# Nanobody variants against Bacillus subtilis YrzF

The starting design is a 123-residue nanobody whose three CDR loops sit against a helix and the adjoining loop and strand of YrzF, a putative serine/threonine-protein kinase from Bacillus subtilis.

Target sequence: MLTKAEALAHTVIYRKNSRFDKVKEKSEELTLIGKGRSAYVFALTEGGRKMALKVFFPEYQATAVKEAAIYEKLAGSAFYPDIYETGDSFILMEYIKGETFYNCLKKGIAISDDMIQQVEEALSDARAAGLNPSDIHLRNLILTETGAVRVIDVARFEQTKTCTQWDDLKSAYHALYKKPIFPKKIPGFWLEIIAFLYKKDWFQKHFAQRKRKYS

Starting design: EVQLLESGGGEVQPGGSLRLSCAASGFRFSRYHMSWYRQAPGKQREWVSTIGWFGRTAYAESVKGRFTISRDNAKNTLYLQMSSLRAEDTAVYYCAKLTGTRNVRSEENVDYWGQGTLVTVKP

The two are predicted to dock like this:
């Protein structure tokens, strides 16, 4: 017997080669809220509870199973989405209401020391579970309405490469963001310029490091 | 309808062993985290152990090293192997199906309970 989540996931029909909205058909109960390389994310509401349904493309079932295993390792942590059900092609999880750290900067919502500490605890939970937290960037960190921080998009937590994104963000927070003259509301185009300049510096730093590193 | 039917309880001497079973039906057993809880006479129900959908385990400190949780998804059955039993392990043991992954040690995360099986460790 299919669960409701599985039945809803099966209603999603994909159109190959579409760059946007590869979804051809879906249940009216599903609202598209995001797209990734391997899956679409939909919102749904059941019994007054809003949930997120991540539906993986047919060729990415192995990715769905891998992500489900990562969430199993993170079970019990308050800093990751509550996971209600998994299947071969889908994950049903908590819908996290809040603002990404990226949007906090755009809107002028203050990013506090407490928020930084919560991210640190989330990454500590992941490391204690044997994971390597990766792809920690401003769009993957959500400040909820209660002040709790959530980390989303754990797909890369089993990769073995060194990831310095969070260390760099934390350093920028303490060295720049906290200064009284630093603007707490940053227009989106300035955030993209900063990201572009960081990407150039990050590439040069990692290229030099790779050439030198043998210990 | 969801059913959780425990078995394997009984009387045992201190230092002895028992294996509890929980037969599950009415849901996709392999898709959920499952737990054992216990309630000693006159005490609140307490978390014992949890096993995830791919077999990752966690244990209360009072039972770590003595109890082993396992699952057989082909038989829709949850197990608790109890060894080195002590008088304080005397309790009714409950199988539990969890709602989600956040508060795996909290009764608030329990979706369905079994009826329980009594384990008595003689003083």
């Amino acid at each position: 017997m299919l669960t409701k989540a599985e039945a809803l996931a099966h209603t999603v029909i994909y159109r190959k080669n579409s760059r946007f909205d590869k979804v051809k058909e879906k249940s009216e109960e599903l609202t598209l809220i995001g797209k990734g390389r391997s899956a679409y994310v939909f919102a749904l509401t059941e019994g007054g509870r809003k949930m997120a349904l991540k539906v993986f493309f047919p060729e990415y079932q192995a990715t769905a199973v891998k992500e489900a295993a990562i969430y199993e390792k993170l079970a019990g942590s308050a800093f990751y989405p509550d996971i209600y059900e998994t299947g071969d092609s889908f994950i049903l999880m908590e819908y996290i209401k809040g603002e990404t750290f990226y949007n906090c900067l755009k809107k002028g919502i203050a990013i506090s020391d407490d928020m930084i500490q919560q991210v640190e605890e989330a990454l500590s939970d992941a490391r204690a579970a044997g994971l390597n937290p990766s792809d920690i960037h401003l769009r993957n960190l959500i400040l909820t309405e209660t002040g709790a921080v959530r980390v989303i998009d754990v797909a890369r937590f089993e990769q073995t490469k060194t990831c310095t994104q969070w260390d760099d963000l934390k350093s920028a927070y303490h060295a720049l963001y906290k200064k009284p003259i630093f603007p707490k509301k940053i227009p989106g185009f300035w955030l993209e310029i900063i990201a572009f300049l960081y990407k150039k510096d990050w590439f040069q730093k990692h290229f030099a490091q790779r050439k030198r590193k043998y210990s | 309808e969801v059913q959780l039917l425990e078995s394997g309880g009984g009387e045992v001497q201190p230092g002895g062993s028992l294996r509890l079973s929980c037969a599950a039906s009415g849901f996709r057993f392999s898709r959920y985290h499952m737990s054992w809880y216990r309630q000693a006479p006159g005490k609140q129900r307490e978390w014992v152990s949890t096993i995830g959908w791919f077999g990752r385990t966690a244990y209360a400190e009072s039972v770590k090293g003595r109890f082993t949780i396992s699952r057989d998804n082909a038989k829709n059955t949850l197990y608790l192997q109890m060894s080195s039993l002590r008088a304080e392990d005397t309790a009714v043991y409950y199988c539990a199906k969890l709602t989600g992954t956040r508060n795996v040690r909290s009764e608030e995360n329990v979706d369905y309970w079994g009826q329980g099986t009594l384990v008595t460790v003689k003083p």

In CDR1, binder Arg28 and Arg31 pair with target glutamates. In CDR2, binder Trp53 and Phe54 lie against the helix around target Glu72, while in CDR3, binder Thr101 and Arg102 follow the target loop leading to Ile83. Residues are numbered sequentially along each chain, without an antibody scheme. All structures and effects described here come from computation, not experiment. Each variant is built on the baseline, the best design up to that point, and compared with it.

## Arg28Thr/Tyr32Phe

Arg28Thr/Tyr32Phe leaves predicted binding about the same. Binder Thr28 gives up the arginine's salt bridge to target Glu6, while binder Phe32 settles against target Glu85 and binder Arg31 gains packing. The salt bridge may be dispensable, or the new packing may offset its loss.

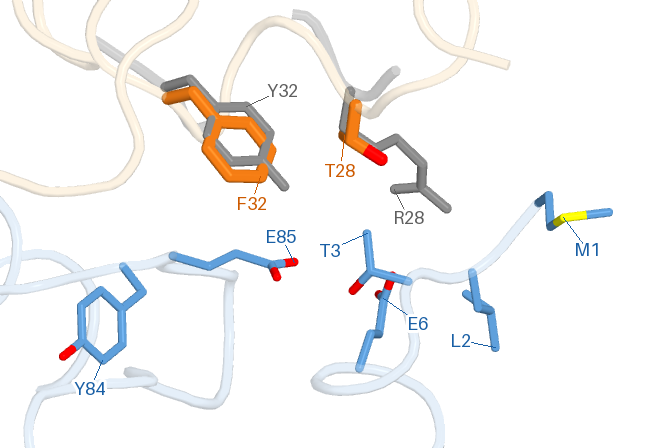
Arg28Thr/Tyr32Phe near target Met1, Thr3, Glu6 and Glu85, with old side chains gray, new ones orange and target residues blue. Here and below, any dashes link polar atoms that lie close in one sampled model; the description keeps to bonds found in a majority of the models.

## Arg28Thr/Trp53Phe

Predicted binding is far weaker with Arg28Thr/Trp53Phe. In the baseline, binder Trp53 spans target Ala68, Glu72, Ile83 and Thr86, and binder Arg28 pairs with target Glu6. The variant cannot be placed reliably, so its contacts are unknown and neither change can be blamed alone.

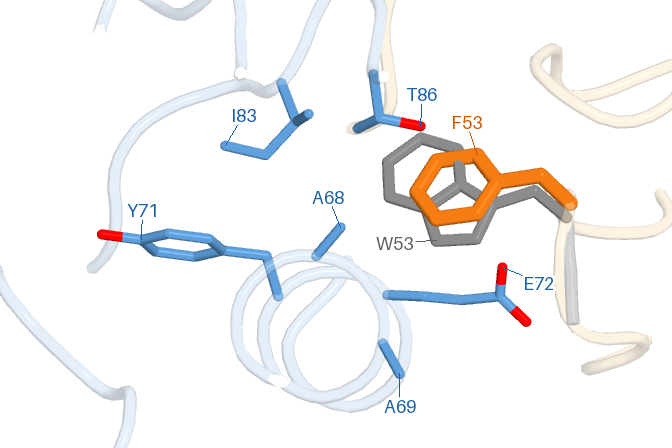
Trp53Phe with target Ala68, Glu72, Ile83 and Thr86.

## His33Phe/Arg56Leu

His33Phe/Arg56Leu is predicted to boost binding and becomes the baseline. Binder Phe33 keeps the histidine's contact with target Glu72 and also reaches Ala75. Binder Leu56 loses a backbone hydrogen bond but still rests on target Glu72 and Lys73. Added nonpolar contact and the removal of a positive charge beside that lysine could both contribute.

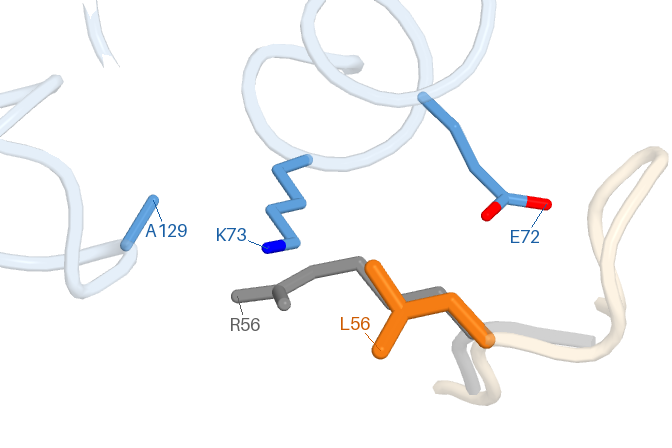
Arg56Leu beside target Glu72 and Lys73.

## Arg102Tyr/Val104Phe

With Arg102Tyr/Val104Phe, predicted binding hardly moves, and the baseline stays. Binder Tyr102 lies along target Ser77, Ala78 and Asp82 but lacks the arginine's salt bridge to target Glu94. Binder Phe104 covers target Ala75 and Gly76, where valine made little contact. Packing gained seems to balance polar contacts lost.

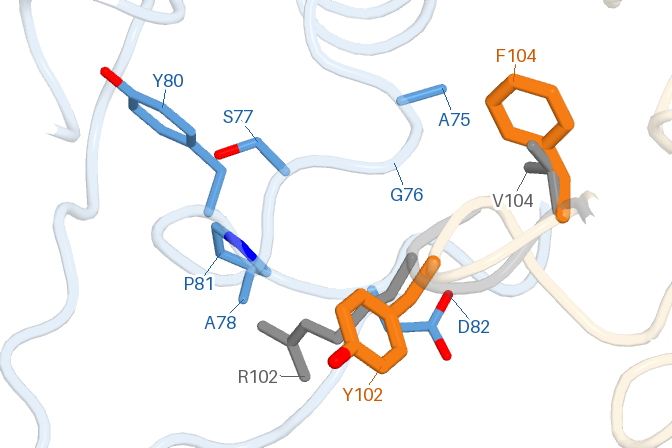
Arg102Tyr/Val104Phe along target Ala75, Gly76, Ser77, Ala78 and Asp82.

## Gly55Lys

Gly55Lys is expected neither to help nor to hurt, and is not kept. Binder position 55 hydrogen-bonds to target Glu72 through its backbone, which lysine can do as well as glycine. The added side chain finds no partner.

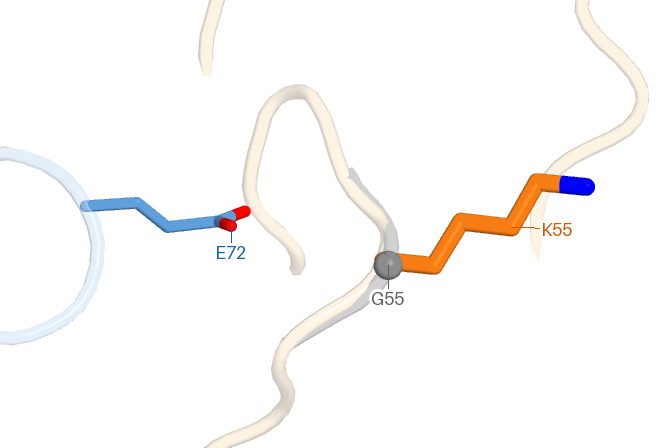
Gly55Lys next to target Glu72.

## Thr101Ala

Thr101Ala brings a large predicted loss. Binder Thr101 nestles against target Ala75 and Ile83, with its hydroxyl bonded to the Ile83 backbone. Alanine retains backbone bonds to target Asp82 and Ile83 but loses the packing, the hydroxyl bond and a backbone bond to Gly76. The threonine side chain probably holds CDR3 against this loop.

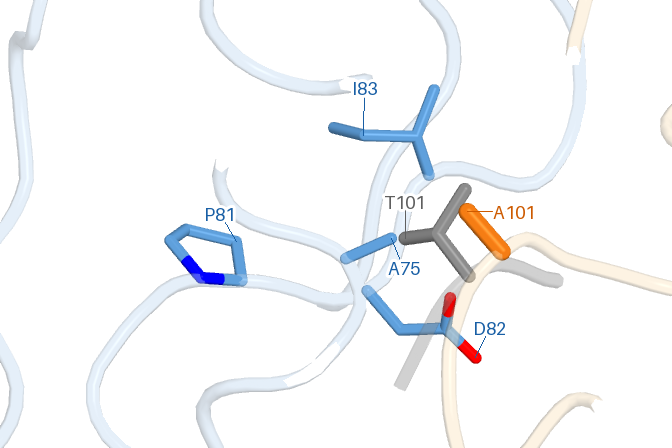
Thr101Ala among target Ala75, Pro81, Asp82 and Ile83.

## Phe33Asn/Phe54Asn

Phe33Asn/Phe54Asn is predicted to diminish binding sharply. The binder's phenylalanines cover target Val65, Ala68, Ala69, Glu72 and Ala75, and without them no dependable pose emerges. Small polar amides are probably a poor match for this largely nonpolar surface, though the two effects cannot be separated.

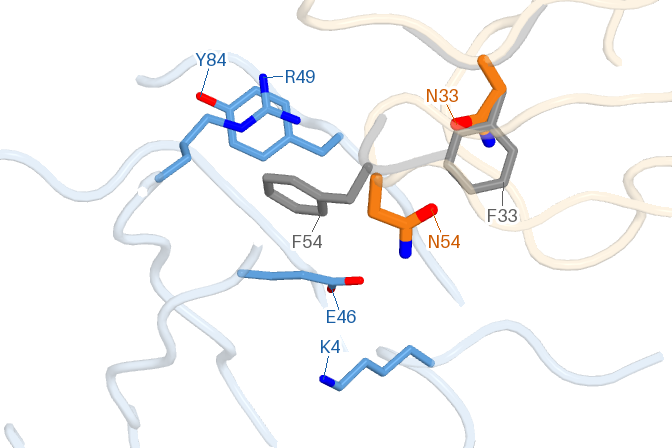
Phe33Asn/Phe54Asn with target Lys4, Glu46, Arg49 and Tyr84, the old binder overlaid on the new pose.

## Thr99Arg

Thr99Arg gives a slight predicted gain and is carried forward. Binder Thr99 only grazes target Ile83 and Tyr84, and the arginine ends up near target Arg49. Like charges should repel, so the contacts do not explain the gain.

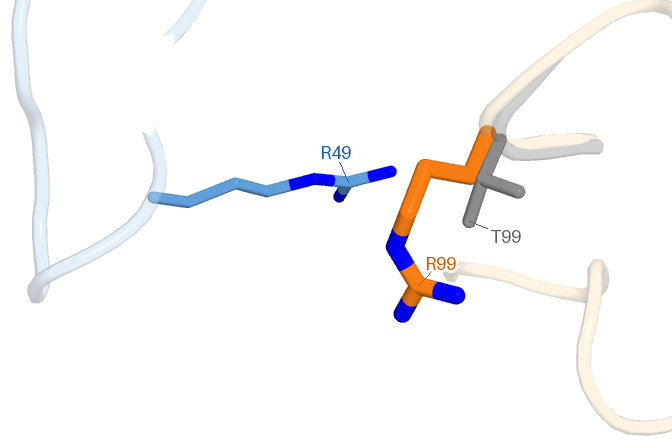
Thr99Arg near target Arg49.

## Phe54Pro/Thr101Ala

Phe54Pro/Thr101Ala is expected to hurt binding badly, and the modelled complex is too uncertain to read. Thr101Ala is already costly alone. Proline also removes the binder's ring from the target helix and restricts the CDR2 backbone, but its share of the loss is unknown.

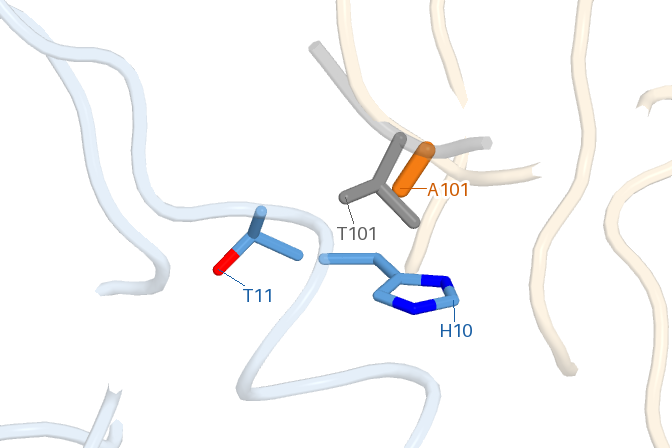
Thr101Ala with target His10 and Thr11, the old binder overlaid on the new pose.

## Gly55Arg/Arg99Glu

Predicted binding is essentially unchanged by Gly55Arg/Arg99Glu, so the baseline stands. Binder Arg55 keeps the backbone bond to target Glu72, and binder Glu99 turns the like-charge pairing with target Arg49 into a salt bridge. The lack of benefit suggests that charge matching matters little here.

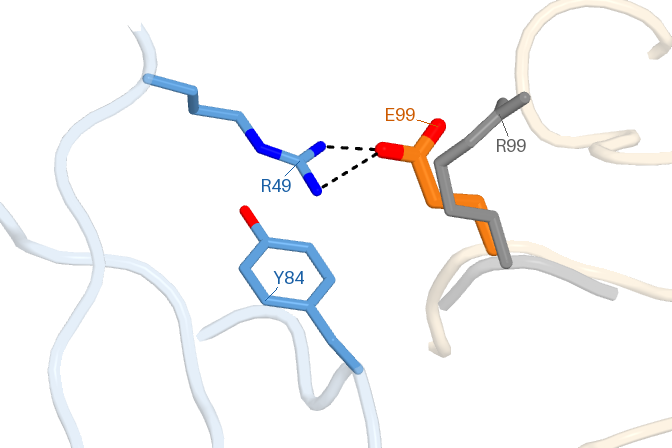
Arg99Glu with target Arg49 and Tyr84.

## Arg31Leu/Phe54Ile

Arg31Leu/Phe54Ile comes out level with the baseline in predicted binding and is set aside. Binder Leu31 still touches target Glu85 but forms no salt bridge to it or to Glu6. Binder Ile54 stays on target Ala69 and Glu72 while losing Val65 and Ala68. New hydrogen bonds from binder Trp53 may compensate.

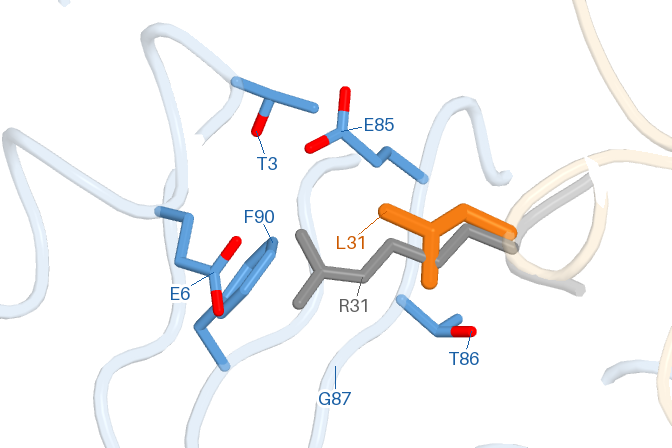
Arg31Leu near target Glu6, Glu85, Thr86 and Phe90.

## Trp53Asn/Arg102Glu

Trp53Asn/Arg102Glu makes predicted binding much weaker, leaving no trustworthy pose. The binder loses the broad ring between the target's helix and strand, and carries a negative charge where its arginine met target Asp82 and Glu94. Either change could be responsible.

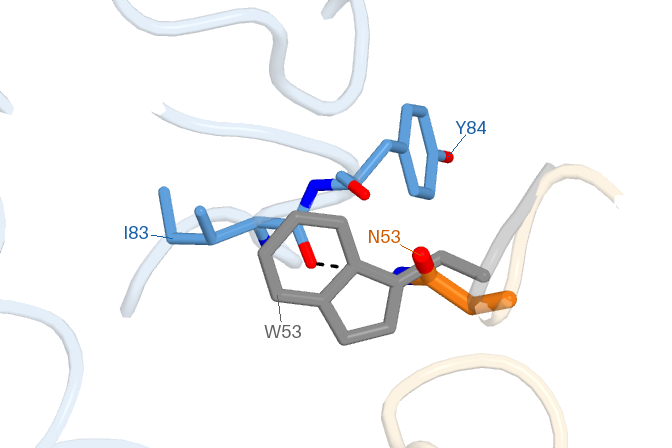
Trp53Asn with target Ile83 and Tyr84, the old binder overlaid on the new pose.

## Arg31Ser/Arg99Leu

Predicted binding is stronger with Arg31Ser/Arg99Leu, which becomes the baseline. Binder Ser31 trades the arginine's packing and its salt bridges to target Glu6 and Glu85 for hydrogen bonds to the backbone of target Thr86. Binder Leu99 merely brushes target Ile83 and Tyr84 but removes the positive charge near Arg49. A closer fit of CDR1 to the strand is a plausible cause, although neither change is tested alone.

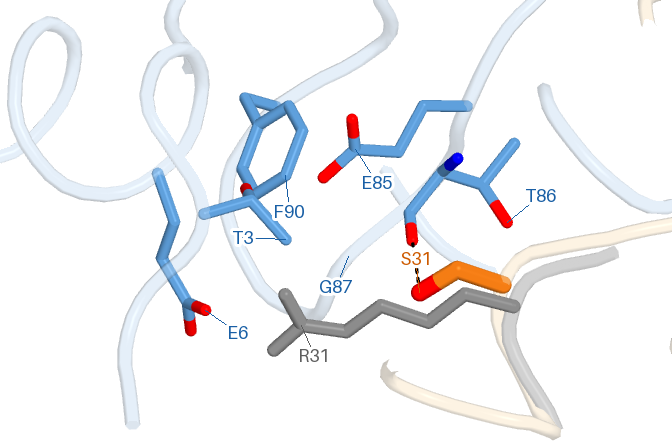
Arg31Ser near target Glu6, Glu85, Thr86 and Gly87.

## Trp53Phe/Leu56Arg

Trp53Phe/Leu56Arg has no clear effect on predicted binding and is not adopted. Binder Phe53 keeps packing against target Ile83 and Thr86 but no longer against the helix. Binder Arg56 adds hydrogen bonds to target Glu72, which may make up the difference. The smaller ring is tolerated here, unlike in Arg28Thr/Trp53Phe, so its effect seems to depend on the surrounding residues.

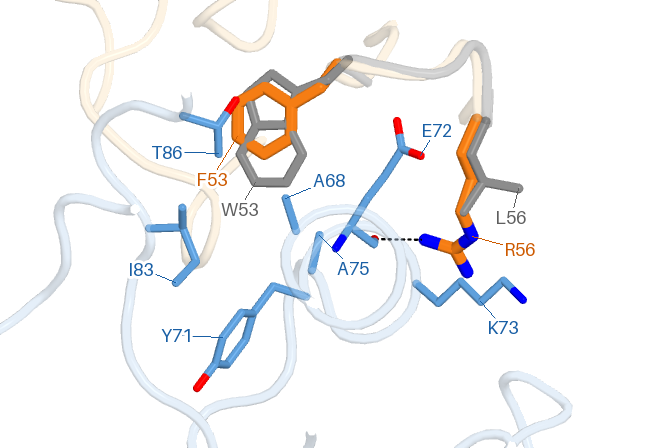
Trp53Phe/Leu56Arg with target Ala68, Glu72, Lys73, Ile83 and Thr86.

## Leu56Glu/Thr101Leu

Leu56Glu/Thr101Leu is a predicted loss. Binder Glu56 rests on target Glu72 and Lys73 as leucine does, but puts one acid beside another. Binder Leu101 extends its packing to target Tyr71 yet has no hydroxyl for the backbone of target Ile83. Repulsion, the missing bond or both may account for the result.

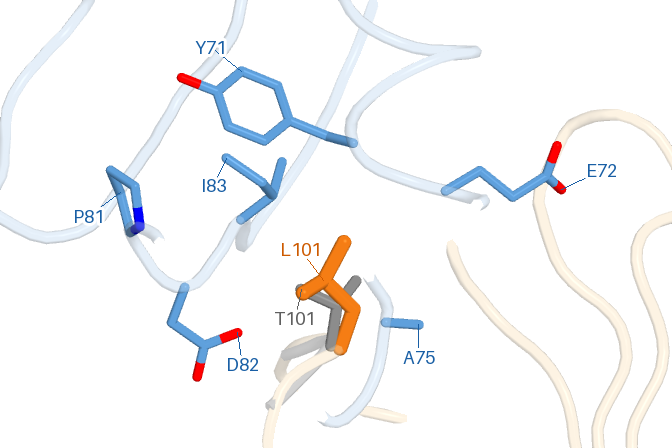
Thr101Leu among target Tyr71, Ala75, Asp82 and Ile83.

## Tyr32Phe/Trp53Leu

Tyr32Phe/Trp53Leu is predicted to diminish binding. Binder Phe32 lacks the tyrosine's hydrogen bond to target Glu85, and binder Leu53 packs only against target Thr86. Binder Thr101 also loses contact with target Ala75 and Gly76. Since Tyr32Phe is tolerated in an earlier pairing, an underfilled site at binder position 53 is the likelier cause.

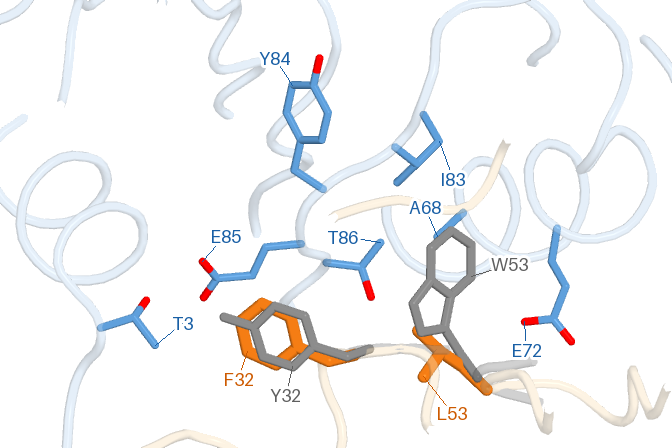
Tyr32Phe/Trp53Leu with target Thr3, Glu72, Ile83, Glu85 and Thr86.

## Arg31Ser/His33Phe/Arg56Leu/Thr99Leu

The best design of the series differs from the start by Arg31Ser/His33Phe/Arg56Leu/Thr99Leu. Its predicted binding is far stronger than the start's, and its interface is modelled with confidence.

Final sequence: EVQLLESGGGEVQPGGSLRLSCAASGFRFSSYFMSWYRQAPGKQREWVSTIGWFGLTAYAESVKGRFTISRDNAKNTLYLQMSSLRAEDTAVYYCAKLLGTRNVRSEENVDYWGQGTLVTVKP

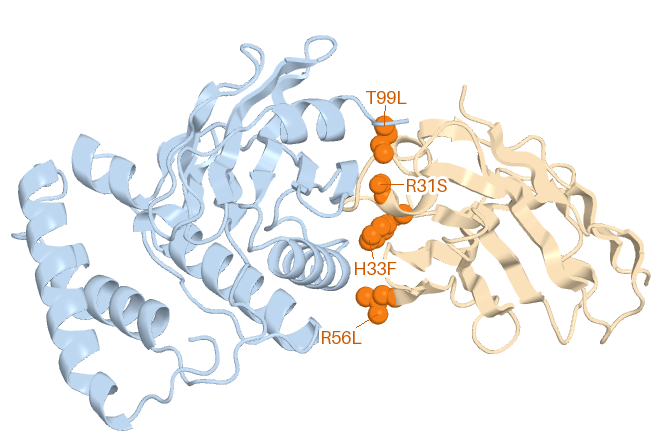
The whole final complex, with the target pale blue, the binder pale orange and side chains that differ from the start as orange spheres.

## What YrzF wants from a binder

The predictions favor nonpolar cover for the helix around target Glu72, supplied by binder Phe33, Trp53, Phe54 and Leu56, while the CDR2 backbone hydrogen-bonds to that glutamate. Of the residues tried at binder position 53, tryptophan spans helix and strand most fully, and phenylalanine serves in only one of two settings. Isoleucine is tolerated at binder position 54, at least alongside Arg31Leu.

On the target's loop and strand, the predictions favor small hydroxyl side chains that reach the backbone. Binder Thr101 is the clearest case, and binder Ser31 fits the pattern. Binder Arg102 pairs with target Glu94, though tyrosine can stand in when joined by Val104Phe. Binder positions 55 and 99 accept varied side chains, and the CDR1 salt bridges appear replaceable.

The changes to avoid are trimming binder Thr101 to alanine and, on the evidence of paired changes only, asparagine or proline in place of the binder's aromatic cluster, leucine at 53 or 101, and glutamate at 56 or 102, where the target presents acids of its own.